The target is a bacterial ACT domain-containing protein, possibly just one domain of it, and the binder is an antibody Fv.

Target sequence: MEPIREVYVVLENKPGTAGQMFRVLKKKRISVYAVAMFIDFARLVVSDADKAVAALQEHGYQVESRTVLRVQLVNRAGALMEFTQKLGNAGINIDYLYGSLHEKEKKGTIIVEVDQPELAMKLFENDKLVESKQA

Starting antibody: VH: QVQLVQSGAEVKKPGASVKVSCKAFGYTFTEYSIHWVRQAPGQGLEWVGWIFPGDGNKNYAQKFQGRVTMTRDTSISTAYMELSRLRSDDTAVYYCARRGGFGEGLGIWGQGTMVTVSS VL: DIQMTQSPSSVSASVGDRVTIACRASESIDDDLNWYQQRPGKAPQLLIYAASNLHSGVPSRFSGSGSGTDFTLTINSLQPEDFATYYCQQDDDLPYTFGGGTKLEIK

Modelled complex:
Amino acid sequence: MEPIREVYVVLENKPGTAGQMFRVLKKKRISVYAVAMFIDFARLVVSDADKAVAALQEHGYQVESRTVLRVQLVNRAGALMEFTQKLGNAGINIDYLYGSLHEKEKKGTIIVEVDQPELAMKLFENDKLVESKQA
Amino acid sequence: QVQLVQSGAEVKKPGASVKVSCKAFGYTFTEYSIHWVRQAPGQGLEWVGWIFPGDGNKNYAQKFQGRVTMTRDTSISTAYMELSRLRSDDTAVYYCARRGGFGEGLGIWGQGTMVTVSS
Amino acid sequence: DIQMTQSPSSVSASVGDRVTIACRASESIDDDLNWYQQRPGKAPQLLIYAASNLHSGVPSRFSGSGSGTDFTLTINSLQPEDFATYYCQQDDDLPYTFGGGTKLEIK
């Protein structure tokens, strides 16, 4: 698992709002690798977080960024339960988690925000559940 | 109500600098971009640059690069534009404007600050 | 830089008239086109954003259309307060650029 930048964007709950935001990113040639979108905000993992923040700020969006963890999780039954249970047993709180685990992929990518990121990285340092170097 | 209030008119000599202030009211200053636009007497509008007060992120039009500095003081909800090495063709009204949220255009404008550059 | 060409530079009209103002971009800007009204001695005011969306509080007699390079502002049934200068502006790419303006005068 590794620290990465996540972009947080406040959105209006109206038709076309998401498309307008992605259009700003497209104009600046910023690729979106992961997205979680809710009623009044989005969280994005993108090819260039600084550039994305600047582009969205320029266009009048309320924008923040933070460091979250990107996790390459083995794609098997119970892996997500084991991962989250190990965090919980270590006293590490998960604020949110999103991603995908493809049926045909050997690994899935998840994005997770925890209250103790340094401890989480150390906890999984040699764990086969989580790949430390592979995207 | 959302409002931007600018500093008063300035008279400067060529080679001097000017610093225009823009105080924000009625919204959270750190959450929206401020753009600067100028208008020479009897002329059209010219974009100068923008700043995001929350983190100080900014861009300037290339024409002003090296002469303009945009800053802010979040404790008093005030943005600043400083233009150095003034020339007579810098004589203009300087506006600050807030970009509307969610990708709208420049929806809130200050009243303008006249800057006159003369020998 | 994206150049914005606005026409006509001035127009004379009467209250109740319908007026159209054209704006042309030097390259495609999709629908990233805003319209502003400026009365003498006042700051500009946003009328239209993203080519066709009315800004909050703008009367429905104002409308915008177009995409790509060719855009139009239309004012139906002119009112006395509509006699002002109108500017188009692209926000597709930095630096933002404005048209030269169209002065709408009372006949």

The site centers on the target's helical residues A54, Q57, E58 and H59 and the loop after them, G60 to Q62. Nearby lie target V10 to E12 and a helix bearing the positively charged R23 and K27. Antibody residues are marked heavy-chain or light-chain and numbered sequentially along each chain. Every structure and binding outcome here comes from computational prediction rather than measurement. Each mutant is made from and compared with the current lead, initially the starting antibody.

What does light-chain Y96→N do in CDR-L3?

Result: Predicted binding is weaker. The tyrosine lies against target E58 and hydrogen-bonds to it, and asparagine is probably too short to do both. The mutant cannot be placed reliably on the target, so its own contacts are unknown.

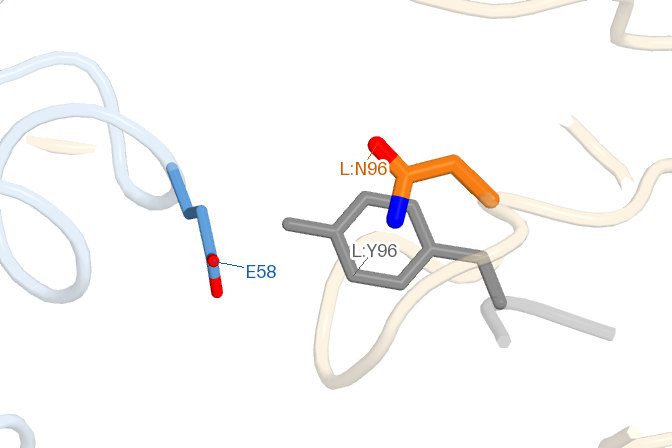
Light-chain Y96→N is shown near target E58, with the old side chain gray, the new one orange and the target blue. Throughout, dashed lines are the polar contacts of just the one model drawn; the discussion ignores those that don't recur across predictions.

How does heavy-chain G100→E fare in CDR-H3?

Result: Predicted binding is about the same, and the current lead stays. The glycine has no consistent contact, and glutamate only grazes target H59 and G60, apparently adding little.

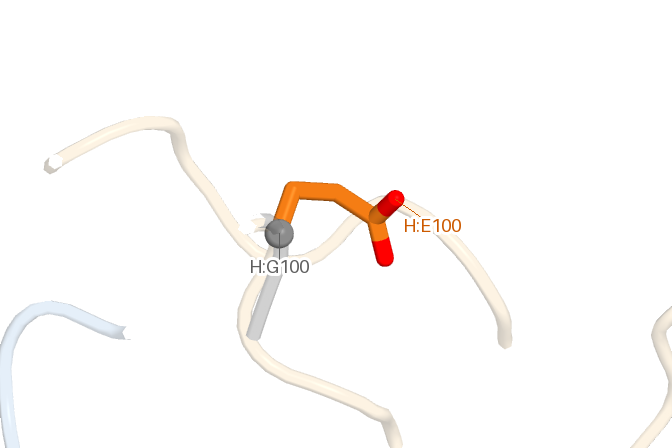
Heavy-chain G100→E has no target residue close enough to draw.

What follows from heavy-chain E31→N in CDR-H1?

Result: The calculation favors this mutant, which becomes the current lead. Both side chains rest against target Q62. Later models also show the asparagine hydrogen-bonding to it, so a short, neutral amide may suit this glutamine better than a carboxylate does.

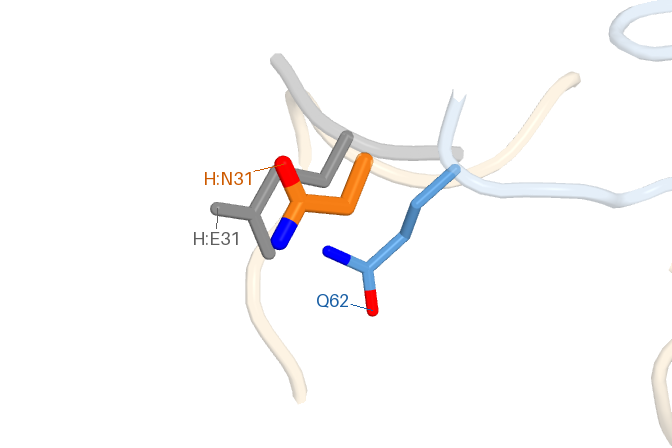
Heavy-chain E31→N appears beside target Q62.

What happens with heavy-chain F52→S in CDR-H2?

Result: Predicted binding is much weaker. The phenylalanine presses against target Q57, offering a broad surface that serine lacks. Losing that surface is a plausible cause, although the mutant has no dependable bound arrangement to inspect.

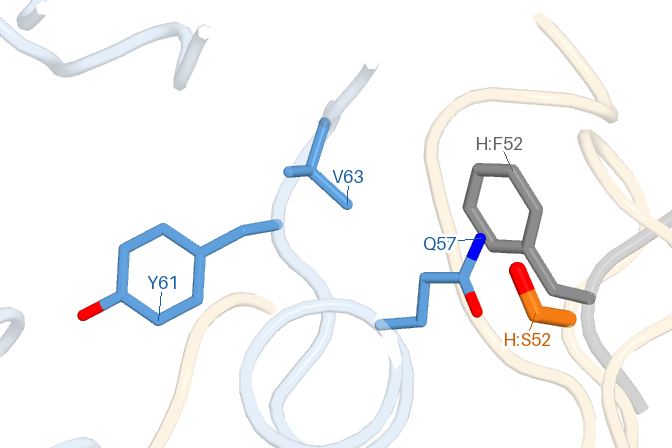
Heavy-chain F52→S is overlaid on the earlier design's pose, with target Q57, Y61 and V63.

How does the calculation judge light-chain D92→Y in CDR-L3?

Result: Predicted binding is stronger, and the replacement is carried forward. Aspartate hardly reaches target K27, whereas tyrosine settles against it. Lysine has a long hydrocarbon stem, and covering it with a ring may be worth more than an opposite charge at the edge of its reach.

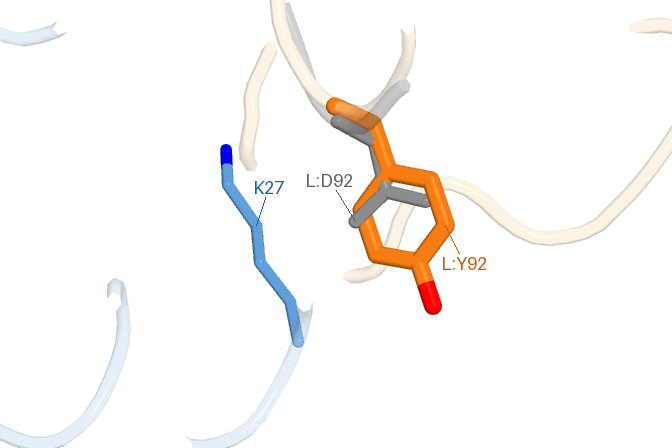
Light-chain D92→Y is drawn with target K27.

What is the effect of heavy-chain S33→Q in CDR-H1?

Result: It is strongly disfavored by the calculation. The serine hydrogen-bonds to the backbone of target Q57, a close approach that probably leaves little room for glutamine. Crowding remains an inference, because the mutant's placement is uncertain.

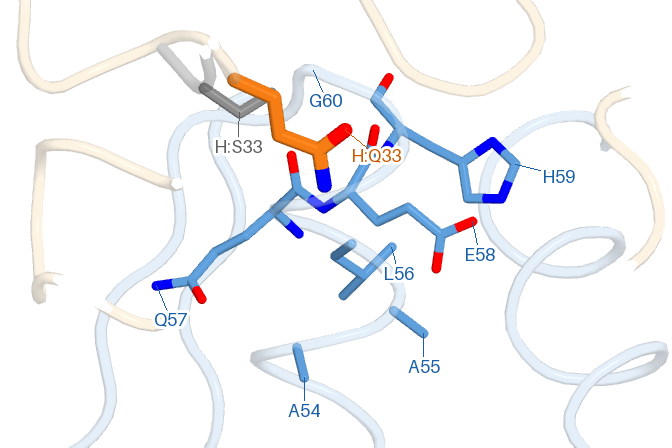
Heavy-chain S33→Q is superimposed on the earlier design's pose, alongside target A54 through G60.

What comes of light-chain D30→R in CDR-L1?

Result: The mutant's predicted binding is weaker. The aspartate has no regular partner, but arginine brings a positive charge close to target K26, suggesting repulsion. Elsewhere, heavy-chain F102 loses contact with target V10.

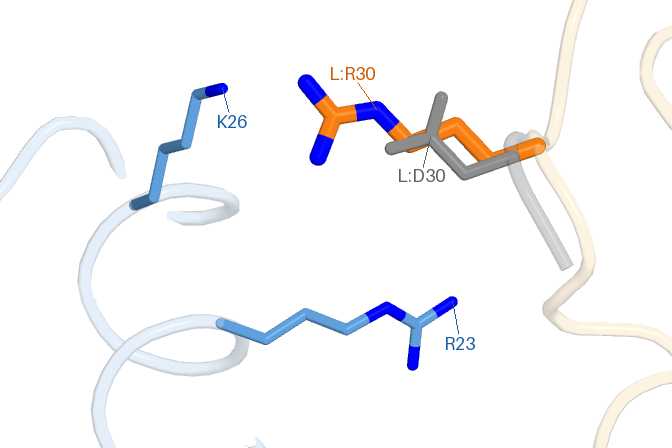
Light-chain D30→R appears with target R23 and K26.

How does heavy-chain G101→D play out in CDR-H3?

Result: Predicted binding is far weaker. The glycine only brushes target H59, and aspartate finds no lasting contact. Heavy-chain R99 loses its hydrogen bond to the backbone of target E58, and heavy-chain F102 parts from target Y61, although light-chain D93 gains a salt bridge to target K28. Glycine allows backbone shapes that other residues resist, so it may matter here by positioning its neighbors.

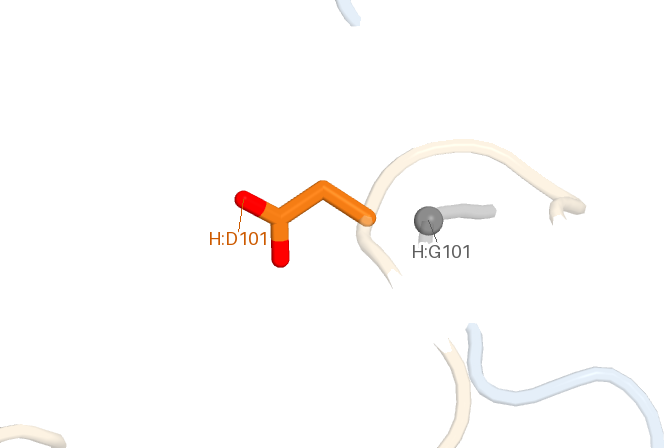
Heavy-chain G101→D is shown with no target residue near enough to include.

What does heavy-chain F102→Q do in the same loop?

Result: It is favored by the calculation and joins the current lead. Phenylalanine lies against target V10, L11, E12 and Y61. Glutamine still fits against L11, E12 and Y61, and it adds hydrogen bonds to the backbone of V10 and E12. Its amide seems to satisfy polar backbone groups that a ring can only cover.

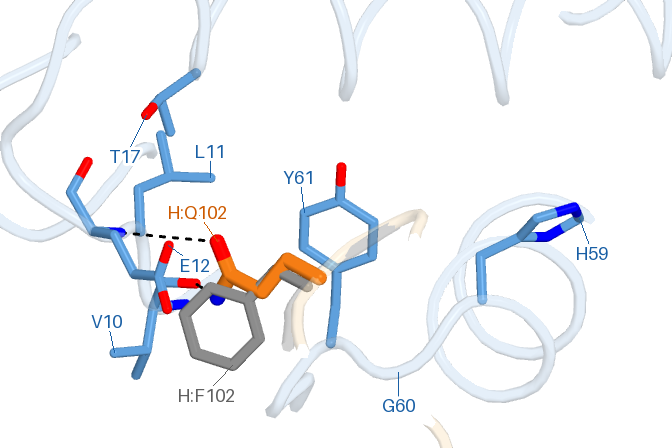
Heavy-chain F102→Q is shown among target residues including V10, L11, E12 and Y61.

How does heavy-chain F52→L fare in CDR-H2?

Result: The calculation strongly disfavors it. Leucine still meets target Q57, but hydrogen bonds disappear between heavy-chain N31 and target Q62, and from heavy-chain S33 and H35 to the target backbone at Q57 and E58. A salt bridge appears between heavy-chain E104 and target K14. These shifts suggest that the antibody sits differently without the flat ring.

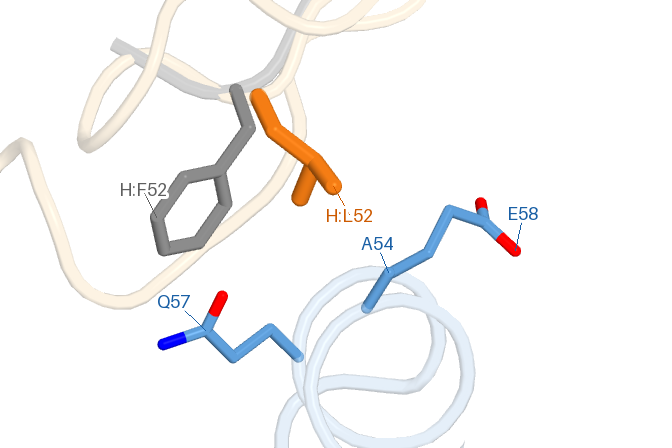
Heavy-chain F52→L is drawn with target A54, Q57 and E58, with the old antibody overlaid on the new pose.

What happens with heavy-chain F52→V?

Result: Predicted binding is again much weaker. Valine also touches target Q57, and the bridge from heavy-chain E104 to target K14 appears again, but heavy-chain W50 loses contact with target A54. Taken with serine and leucine, this suggests that the position depends on the ring's size and shape, beyond simple hydrophobicity.

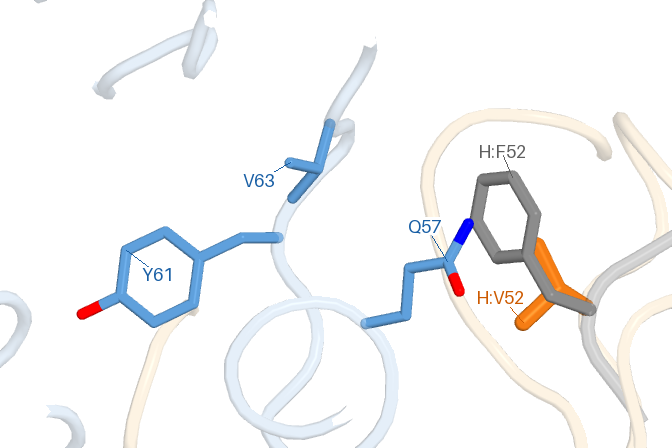
Heavy-chain F52→V appears with target Q57, Y61 and V63.

What follows from heavy-chain S33→N in CDR-H1?

Result: Weaker binding is predicted. Asparagine hydrogen-bonds to target Q57, in place of serine's bond to that residue's backbone. Heavy-chain H35 loses its bond to the backbone of target E58, and heavy-chain W50 comes away from target A54 and Q57. New contacts, from heavy-chain G103 and light-chain A50 to target R23 and from light-chain D32 to target K27, apparently do not compensate. As with glutamine, extra bulk may disturb a close fit.

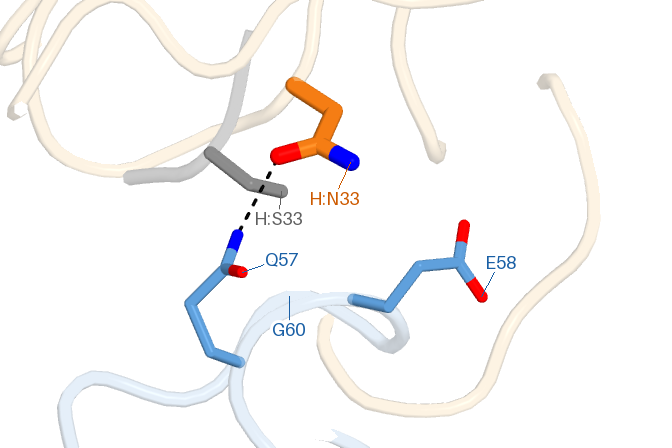
Heavy-chain S33→N is shown beside target Q57, E58 and G60.

What is the effect of heavy-chain R99→S in CDR-H3?

Result: Predicted binding is essentially unchanged, so the current lead keeps arginine. That side chain hydrogen-bonds to the backbone of target E58 and leans on H59, while serine merely skims H59 and G60. Heavy-chain G103 gains a backbone hydrogen bond to target Q20, and light-chain D91 settles against target H59, which may offset the loss.

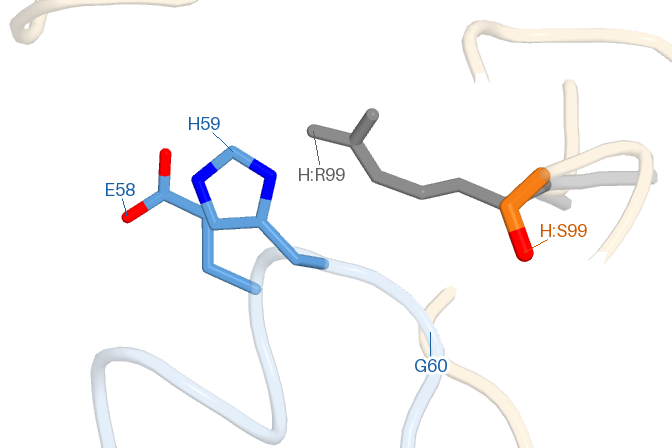
Heavy-chain R99→S is drawn with target E58, H59 and G60.

How does the calculation judge light-chain D30→E in CDR-L1?

Result: It is neither clearly favored nor disfavored, and it is not kept. Unlike aspartate, the longer glutamate forms a salt bridge with target K26, but light-chain D31 loses its bridge to target R23. The gain and loss appear to cancel.

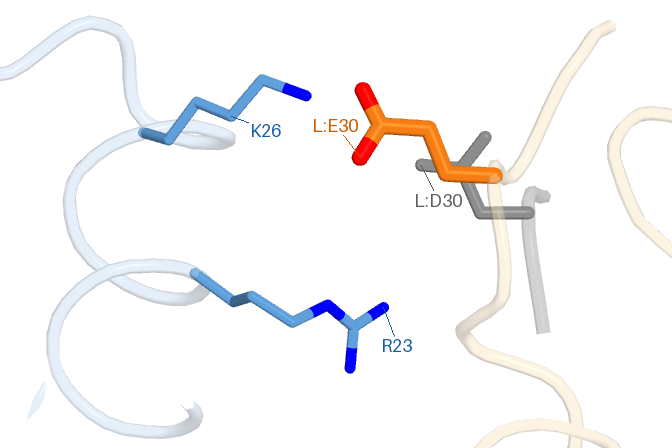
Light-chain D30→E appears with target R23 and K26.

The best design overall carries heavy-chain E31→N, light-chain D92→Y and heavy-chain F102→Q. Its predicted binding is much stronger than the starting antibody's, with moderate confidence in the modelled interface.

Final antibody: VH: QVQLVQSGAEVKKPGASVKVSCKAFGYTFTNYSIHWVRQAPGQGLEWVGWIFPGDGNKNYAQKFQGRVTMTRDTSISTAYMELSRLRSDDTAVYYCARRGGQGEGLGIWGQGTMVTVSS VL: DIQMTQSPSSVSASVGDRVTIACRASESIDDDLNWYQQRPGKAPQLLIYAASNLHSGVPSRFSGSGSGTDFTLTINSLQPEDFATYYCQQDYDLPYTFGGGTKLEIK

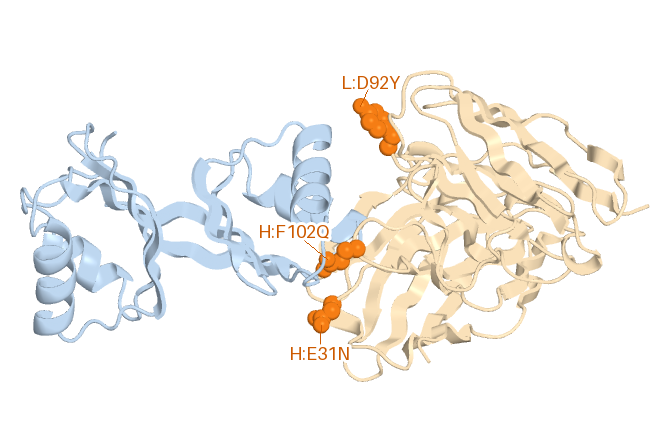
The whole final complex shows the target in pale blue, the antibody in pale orange and the side chains that differ from the start as orange spheres.

Against this target, the predictions favor a close fit around Q57, E58 and H59. Heavy-chain 52 does best with phenylalanine, heavy-chain 33 with a small serine that reaches the target backbone, and light-chain 96 with a tyrosine against target E58. Heavy-chain H35, W50, D55, N57 and G103 and light-chain L94 complete this core in the model, though no replacement tests them.

Around the core, the calculation prefers neutral amides at heavy-chain 31 and 102, facing target Q62 and the backbone of V10 and E12, respectively. It also prefers tyrosine at light-chain 92 against target K27, while acidic light-chain D31 and D32 pair with target R23 and K27. Serine at heavy-chain 99 and glutamate at heavy-chain 100 or light-chain 30 are tolerated without clear gain.

The predictions argue against removing the ring at heavy-chain 52 or light-chain 96, enlarging heavy-chain 33, exchanging heavy-chain G101 for aspartate, or placing a positive charge at light-chain 30 near target K26.